How can a small helical protein grip a surface where oily side chains sit among charged ones? It has to cover the nonpolar groups while leaving the charges near water or a suitable partner. That is the problem posed by this site on the transcription antitermination protein NusB from an Oscillospiraceae bacterium, where phenylalanine, methionine and tyrosine lie among glutamates, arginines and a lysine.

Target sequence: MAEKTITRREARELLLGLLFESEFRTDESYIEIYAASAEERLIPDDKYIKNAYYTIFEHKDKIDERIGKSANGWRADRLSKMSRSLLRLGAYEMMFESAIPFNVTINEVIELTKTYDDPKARTFINGVLNSMKSELEAEGVKKEERKK

Starting binder, a minibinder of 66 residues: MKEKYLELLEIAKEKAKDLGDEKLKDFLEELIEVFETLDDDNPEDIKKMLFYRKYQERALERIEKR

Predicted complex (target, then binder):
Amino acid sequence: MAEKTITRREARELLLGLLFESEFRTDESYIEIYAASAEERLIPDDKYIKNAYYTIFEHKDKIDERIGKSANGWRADRLSKMSRSLLRLGAYEMMFESAIPFNVTINEVIELTKTYDDPKARTFINGVLNSMKSELEAEGVKKEERKK
Amino acid sequence: MKEKYLELLEIAKEKAKDLGDEKLKDFLEELIEVFETLDDDNPEDIKKMLFYRKYQERALERIEKR
Repeated sequence: MAEKTITRREARELLLGLLFESEFRTDESYIEIYAASAEERLIPDDKYIKNAYYTIFEHKDKIDERIGKSANGWRADRLSKMSRSLLRLGAYEMMFESAIPFNVTINEVIELTKTYDDPKARTFINGVLNSMKSELEAEGVKKEERKK
Repeated sequence: MKEKYLELLEIAKEKAKDLGDEKLKDFLEELIEVFETLDDDNPEDIKKMLFYRKYQERALERIEKR
């Protein structure tokens, strides 16, 4: 058992870093990028980080398509690399993590945006993720509800 | 402090350009834009600076790899 335990919030930060770094390591596969990071102990052995990173890149076209739709016609190539990484993280959780409520994902991504992105990006990212939530709910996607 | 990082980033960007690595050059341009907005006296900007500095270091390692 790995003794190093990290919070989900810490895991999201590390995932964000991998997604951001992948923006300039385009001649390497995502499998190679992850393996190198794990070998150098830059990324702890964490199930959320590995599953999320692999899922994002295995389903990259589907995730990016959802982002484009939810951004109401914004072109992906006009996004900063940090904003794109934040949206991919958010879209991953909304589309693939059945146990994470939509509003938790939105709140956590907005906190990351406040910390790491341009302040002007908050309204845009919030709008995209709320549109994505509405679209997924209309398509019948449900999350586990949390009792008060 | 941020001026030192900006100087290193500009040098790295020119090297990436000379190597023909357009993705790395574009990445470094985004880092430069971020560091230009940082305020050394803002605690939230310190955390942001430390995060982005890590990726500056990783980008520099890629340049050394050639």

Every structure here, and every gain, loss or tie, comes from computation rather than measurement. Each round edits the reference, meaning the best design up to that point, and is compared with it. Edited residues always belong to the binder, which meets NusB mainly through its second and third helices.

Round 1. How does E30->D + K48->R + Y55->R alter the way the binder recognises the target?

Result: Predicted recognition worsens sharply, and the reference stays. The variant cannot be placed reliably on NusB. In the reference, E30 of helix 2 forms a salt bridge with target K81 and hydrogen bonds to the backbone of target K81 and M82. On helix 3, K48 lies against target Y116 and bonds to the backbone of target D117, while Y55 covers target G17, F20 and E21. Aspartate shortens the reach and the arginines change shape or charge, but no single edit can be blamed.

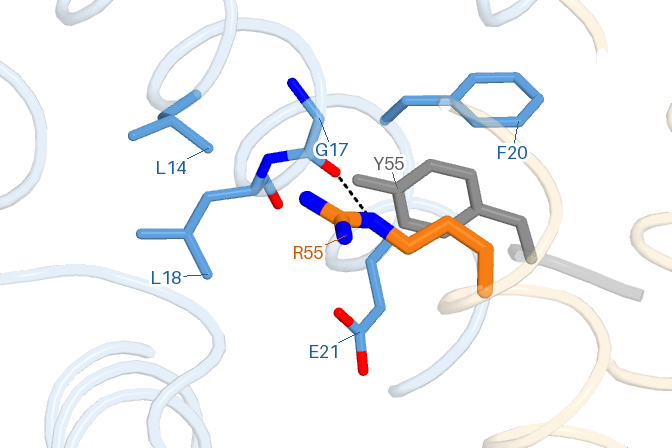
Y55->R beside target G17, F20 and E21, with the old side chain in gray, the new one in orange and target residues in blue. Only one of the repeated predictions is pictured each time, with dashes for its possible hydrogen bonds; the text counts only contacts that most of the models share.

Round 2. Is F27->L bad news for binding?

Result: Yes, predicted binding suffers badly, and the edit is dropped. F27, on helix 2, nestles among target F20, E23, F24 and K81, and with leucine the model finds no convincing arrangement. Leucine is also hydrophobic, so the likely lesson is that this spot needs the size and flat face of a ring to meet the two target phenylalanines.

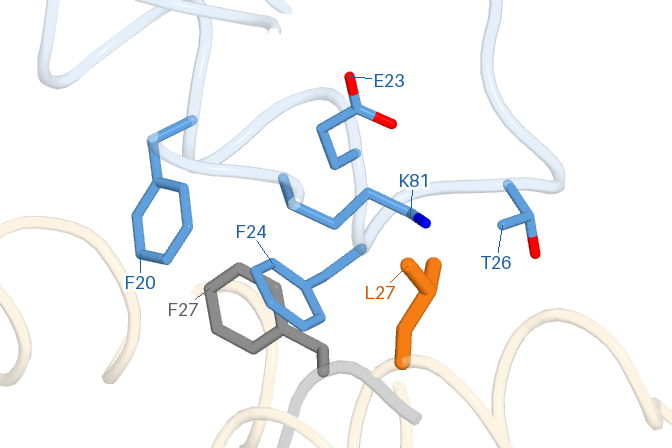
F27->L with target F20, E23, F24, T26 and K81.

Round 3. Is the Y55->Q variant a stronger or weaker binder than the reference?

Result: It is predicted to be much weaker, so the reference stands. The tyrosine spreads over target G17, F20 and E21, where glycine's lack of a side chain leaves room for a ring. The glutamine variant has no dependable bound position, which suggests that the binder, as it is now built, relies on that coverage.

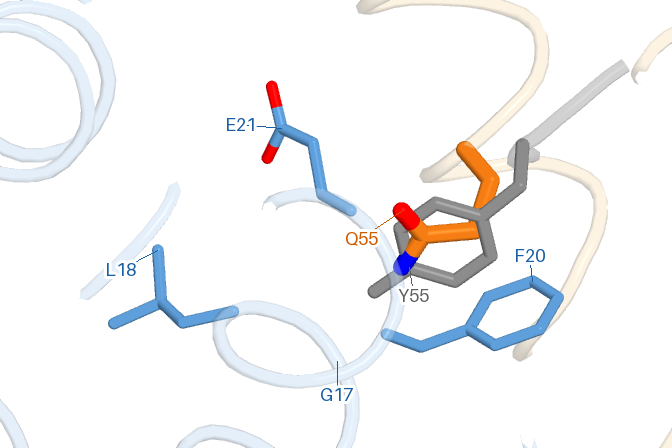
Y55->Q with target G17, L18, F20 and E21.

Round 4. Does K23->A reduce the binder's affinity for the target?

Result: No, predicted affinity increases, and this variant becomes the reference. Position 23 on helix 2 touches target T26 as either lysine or alanine, so the contacts do not explain the gain. Alanine favors a helix and may keep the same touch without a long, flexible, charged side chain.

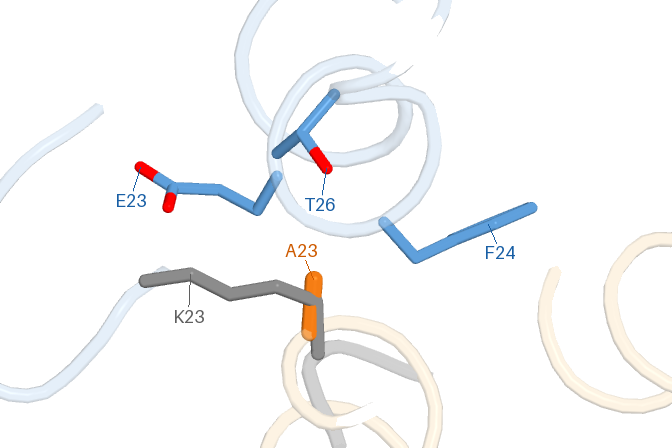
K23->A with target E23, F24 and T26.

Round 5. In what direction, if any, would A23->Y + F27->R + R62->N move binding?

Result: Steeply downward, by prediction, and none of the edits is kept. The model no longer settles on a complex. Tyrosine adds bulk beside target T26, arginine puts a charge where F27 met the target's rings, and asparagine cannot make the salt bridges that R62 of helix 3 formed with target D27 and E28. Given round 2, losing F27 could be enough, though it is not isolated here.

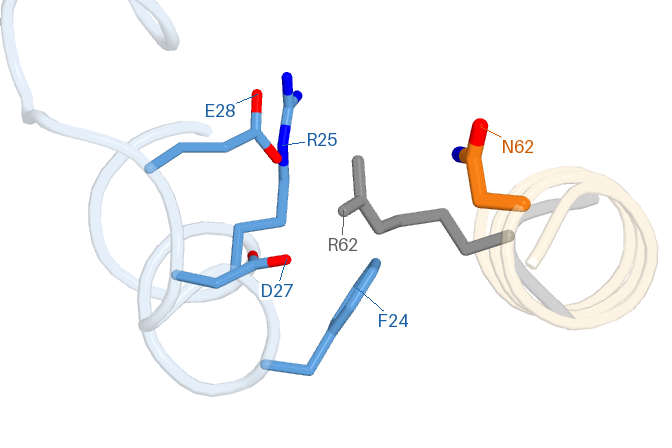
R62->N, laid onto the earlier design's pose, with target F24, R25, D27 and E28.

Round 6. If Y52->D were the only difference from the reference, would binding remain the same?

Result: No, it is expected to fall a long way, and Y52 stays. This helix 3 tyrosine rests against target F20 and M82 and hydrogen bonds to the backbone of target Y116. The aspartate variant yields no trustworthy complex, plausibly because it is too short for that bond and brings a charge to a nonpolar patch.

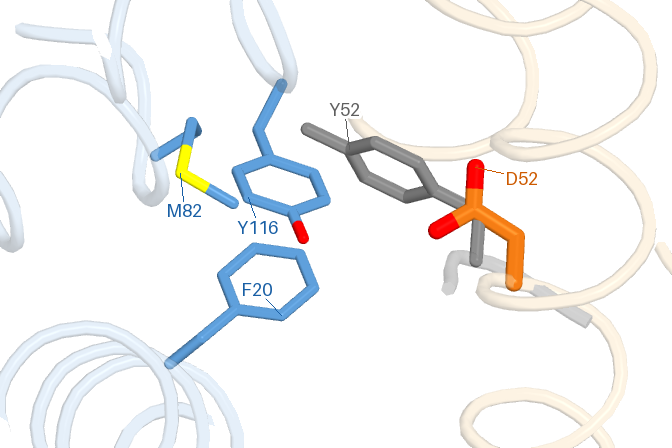
Y52->D, laid onto the earlier design's pose, with target F20, M82 and Y116.

Round 7. How does F27->M + Y52->K + R66->H alter recognition of the target?

Result: Computed recognition is far worse, and the reference holds. How this variant would sit is uncertain. Two rings that flank target F20 give way to flexible chains, one of them charged, and the terminal arginine that paired with target D27 is also replaced. Rounds 2 and 6 make the rings the likelier causes.

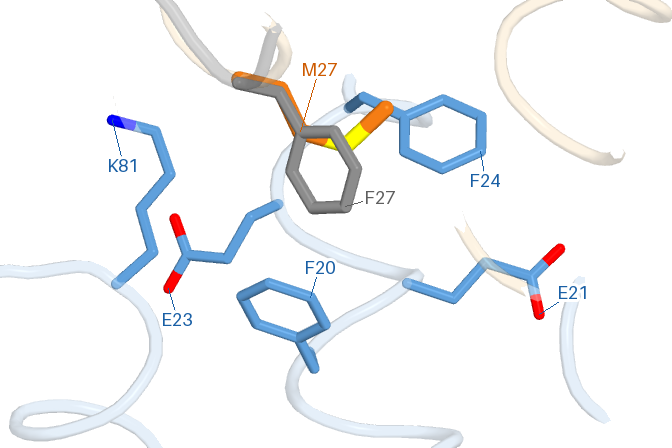
F27->M, laid onto the earlier design's pose, with target F20, E23, F24 and K81.

Round 8. Does K54->F spell trouble for binding?

Result: No, predicted binding rises, and F54 joins A23 in the new reference. The lysine on helix 3 had no lasting contact with NusB, whereas the phenylalanine reaches target L42. Binder R62 stops leaning on target R25 as well. The gain probably comes from extending the interface with a ring against a nonpolar side chain.

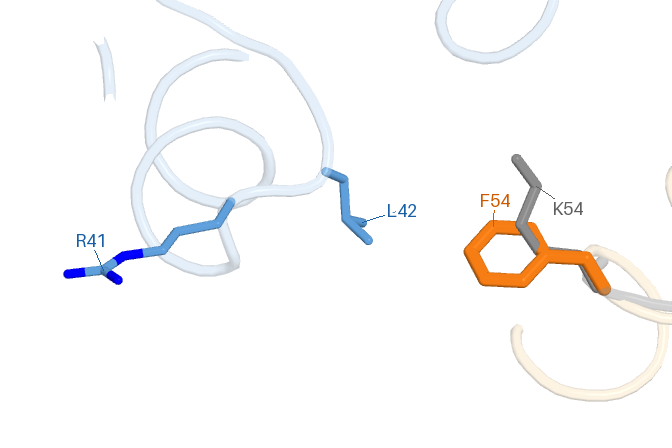
K54->F with target R41 and L42.

Round 9. Does F27->S + E30->D + R62->F make a stronger or weaker binder than the reference?

Result: A far weaker one, in the prediction, and it is discarded. No reliable binding geometry emerges. Serine leaves most of the space of F27 empty, and aspartate may fall short of the backbone of target K81 and M82. Phenylalanine gives up the salt bridges of R62 and its hydrogen bond to the backbone of target F24. Their separate costs are unknown.

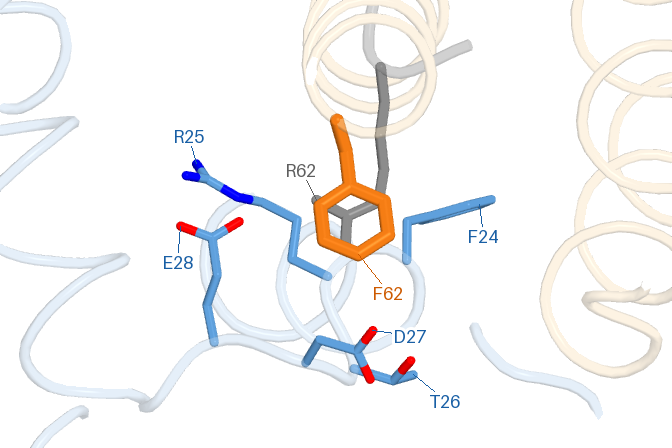
R62->F with target F24, R25, D27 and E28.

Round 10. Does L28->I lower affinity for the target?

Result: No, modelled affinity seems steady, and the reference keeps L28. Neither side chain at this helix 2 position holds a contact with NusB. Elsewhere, binder D26 loses a backbone hydrogen bond with target K81 and binder A59 loses touch with target F24, apparently at little cost.

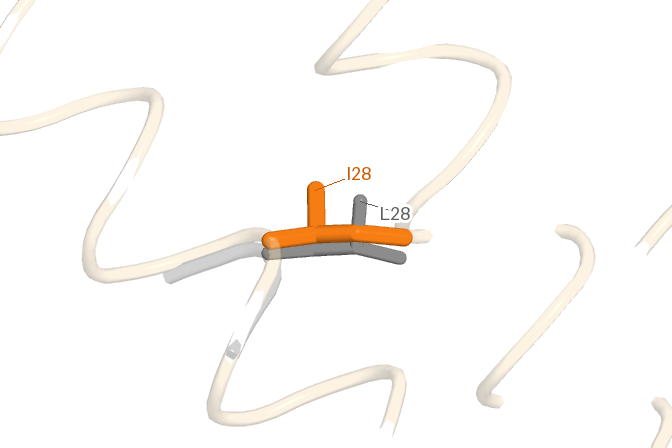
L28->I, with no target residue near enough to be drawn.

Round 11. Which way, if any, would M1->P + Y55->Q + R62->Y move binding?

Result: Upward, as computed, and all three edits pass into the new reference. Position 1 makes no steady contact before or after. Q55 keeps the tyrosine's contact with target F20 and its hydrogen bond to the backbone of target G17, gives up target E21, and adds a hydrogen bond to target R41. Y62 lies against target F24 and R25. It forgoes the arginine's salt bridges and backbone bond, but also removes a positive charge from beside target R25.

The neighbors adjust too. Binder F54 now meets target R41, R58 bonds to target S37, and F51 trades target F20 for L16, while E30 loses its salt bridge and D26 its backbone bond with target K81. Y55->Q alone was very costly in round 3, so its effect seems to depend on the rest of the binder, which now includes A23, F54 and Y62. No one edit can take the credit.

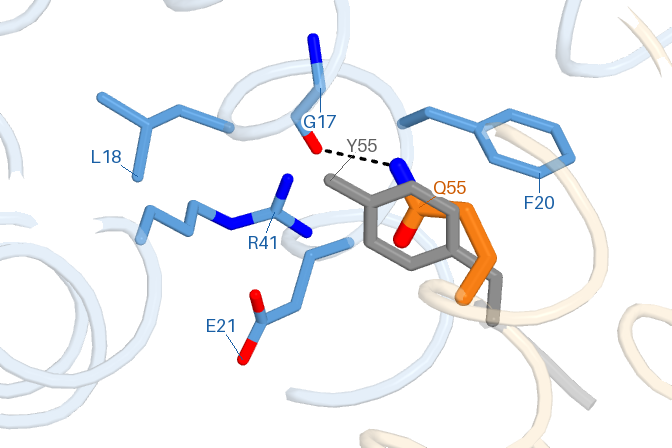
Y55->Q with target G17, F20, E21 and R41.

Round 12. With D39->S as the only difference from the reference, would binding stay the same?

Result: Yes, it is predicted to stay about the same, and the edit is not adopted. Position 39 lies in a binder loop, and neither aspartate nor serine engages NusB, so removing the charge has no evident partner to affect.

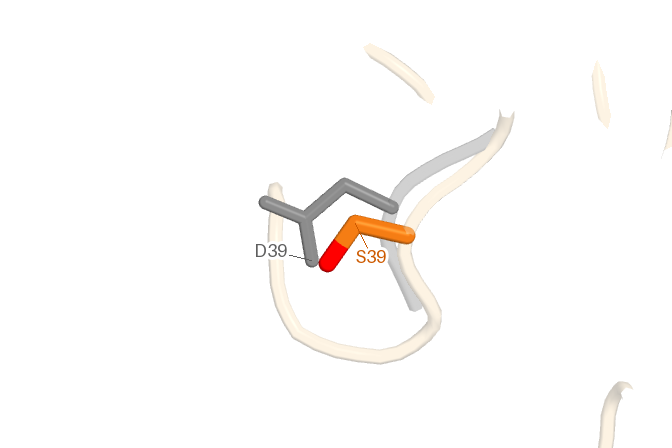
D39->S, with no target residue close enough to show.

Round 13. What does K48->L + F51->W + Y52->V do to recognition of the target?

Result: Predicted recognition deteriorates greatly, and the reference remains. The variant has no well-defined place on NusB. Leucine lacks the polar tip of K48, which bonded to the backbone of target D117. Tryptophan may crowd the space that F51 fills among target L16, G17, M82 and Y116, and valine has neither the ring nor the hydroxyl of Y52. Any of these could contribute.

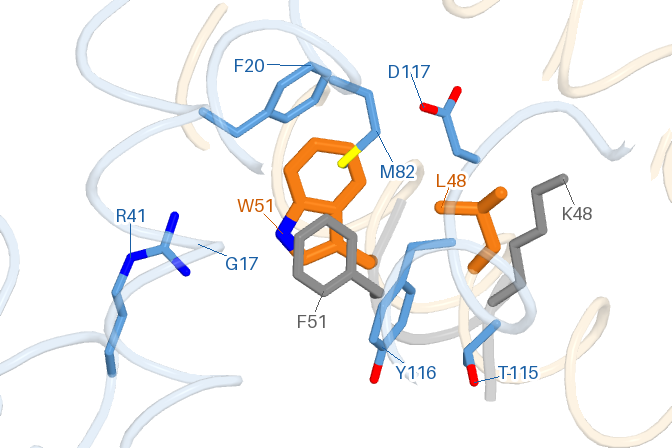
F51->W + K48->L, laid onto the earlier design's pose, with target G17, M82, Y116 and D117.

Round 14. Is E22->K bad news for binding?

Result: No, the prediction is neutral, and E22 is retained. Although it neighbors A23 on helix 2, position 22 has no persistent contact with the target in either form, which probably explains why even a charge reversal matters little.

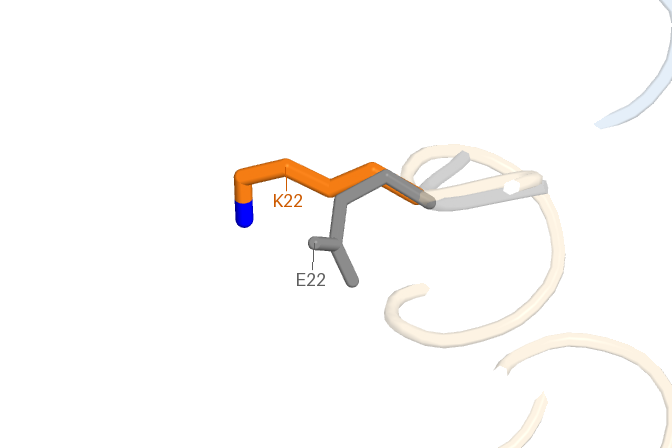
E22->K, with no target residue within drawing range.

Round 15. Is the F27->A + Y52->F + Q55->Y variant stronger or weaker than the reference?

Result: Much weaker, according to the model, so it is set aside. A27 still touches target F24 and K81 but loses F20 and E23. F52 keeps its contacts with target F20 and M82 but, lacking a hydroxyl, no longer bonds to the backbone of target Y116. Y55 again covers target G17, F20 and E21, without the hydrogen bonds of Q55. Binder R58 swaps its bond to target S37 for a salt bridge with target E40, and Y62 reaches target D27. The losses at 27 and 52 fit earlier rounds, so this does not show that tyrosine at 55 is harmful.

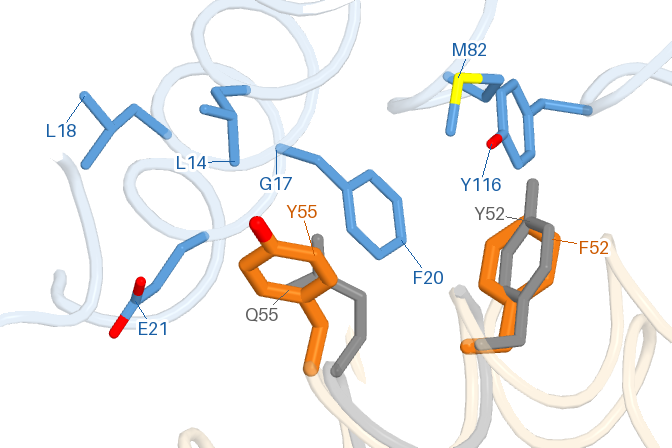
Q55->Y + Y52->F with target G17, F20, E21, M82 and Y116.

Round 16. Does D18->E reduce the binder's affinity?

Result: No, computed affinity holds about level, and the reference is unchanged. The edit lengthens an acidic side chain on helix 1, where neither version makes a steady contact with NusB.

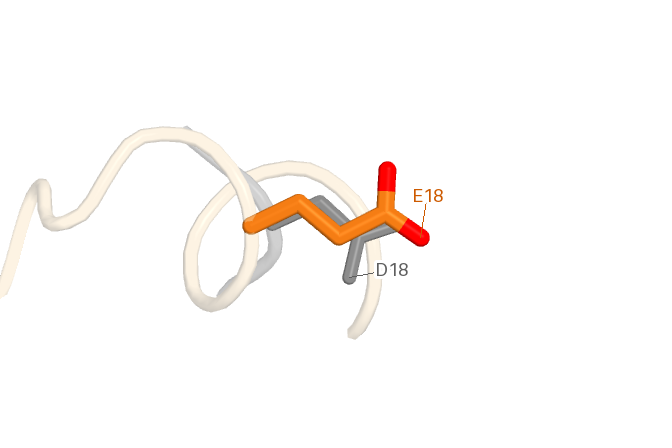
D18->E, with no target residue nearby to draw.

Round 17. In what direction, if any, would D26->E move binding?

Result: In no clear direction, as predicted binding stays put, and D26 is kept. The aspartate on helix 2 only grazes target K81, while the longer glutamate forms a salt bridge with it, and binder R58 picks up a contact with target F24. The new charge pair may gain little because water competes for both partners.

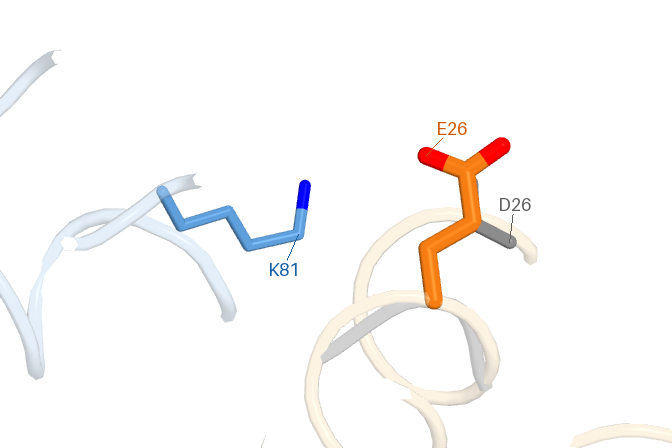
D26->E with target K81.

The best design overall is the one from round 11, which carries M1->P + K23->A + K54->F + Y55->Q + R62->Y. It is predicted to bind far better than the start, with a confidently modelled interface.

Final sequence: PKEKYLELLEIAKEKAKDLGDEALKDFLEELIEVFETLDDDNPEDIKKMLFYRFQQERALEYIEKR

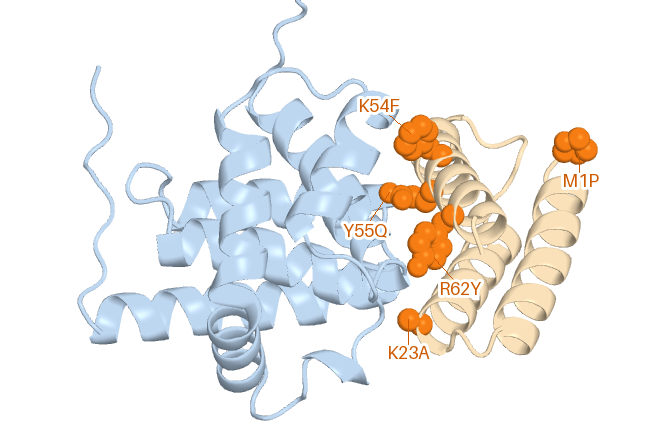
The whole final complex, with the target in pale blue, the binder in pale orange and side chains that differ from the start as orange spheres.

For this target, the predictions favor an aromatic core on the binder: F27 against target F20 and F24, Y52 against target F20 and M82 with a hydrogen bond to the backbone of Y116, and F51 beside target L16, G17, M82 and Y116. Every variant that replaces F27 or Y52 fares far worse, and single edits support both positions. Long polar side chains surround this core, with binder E30 and K48 reaching target backbone, and K47 and R58 pairing with target E13 and E21. F51, E30 and K48 are changed only in combinations, and K47 and R58 never, so their individual importance is less certain.

Toward the edges, the predictions favor a small residue at binder position 23 and a ring at 54, near target E40, R41 and L42. Glutamine at 55 and tyrosine at 62 do well together in that setting, although glutamine does poorly when placed alone in the starting binder. The things to avoid are shrinking the core rings or putting charges in their place. Little predicted benefit comes from the edits at binder positions 18, 22, 28 and 39, which lack steady target contacts, or from an extra salt bridge to target K81.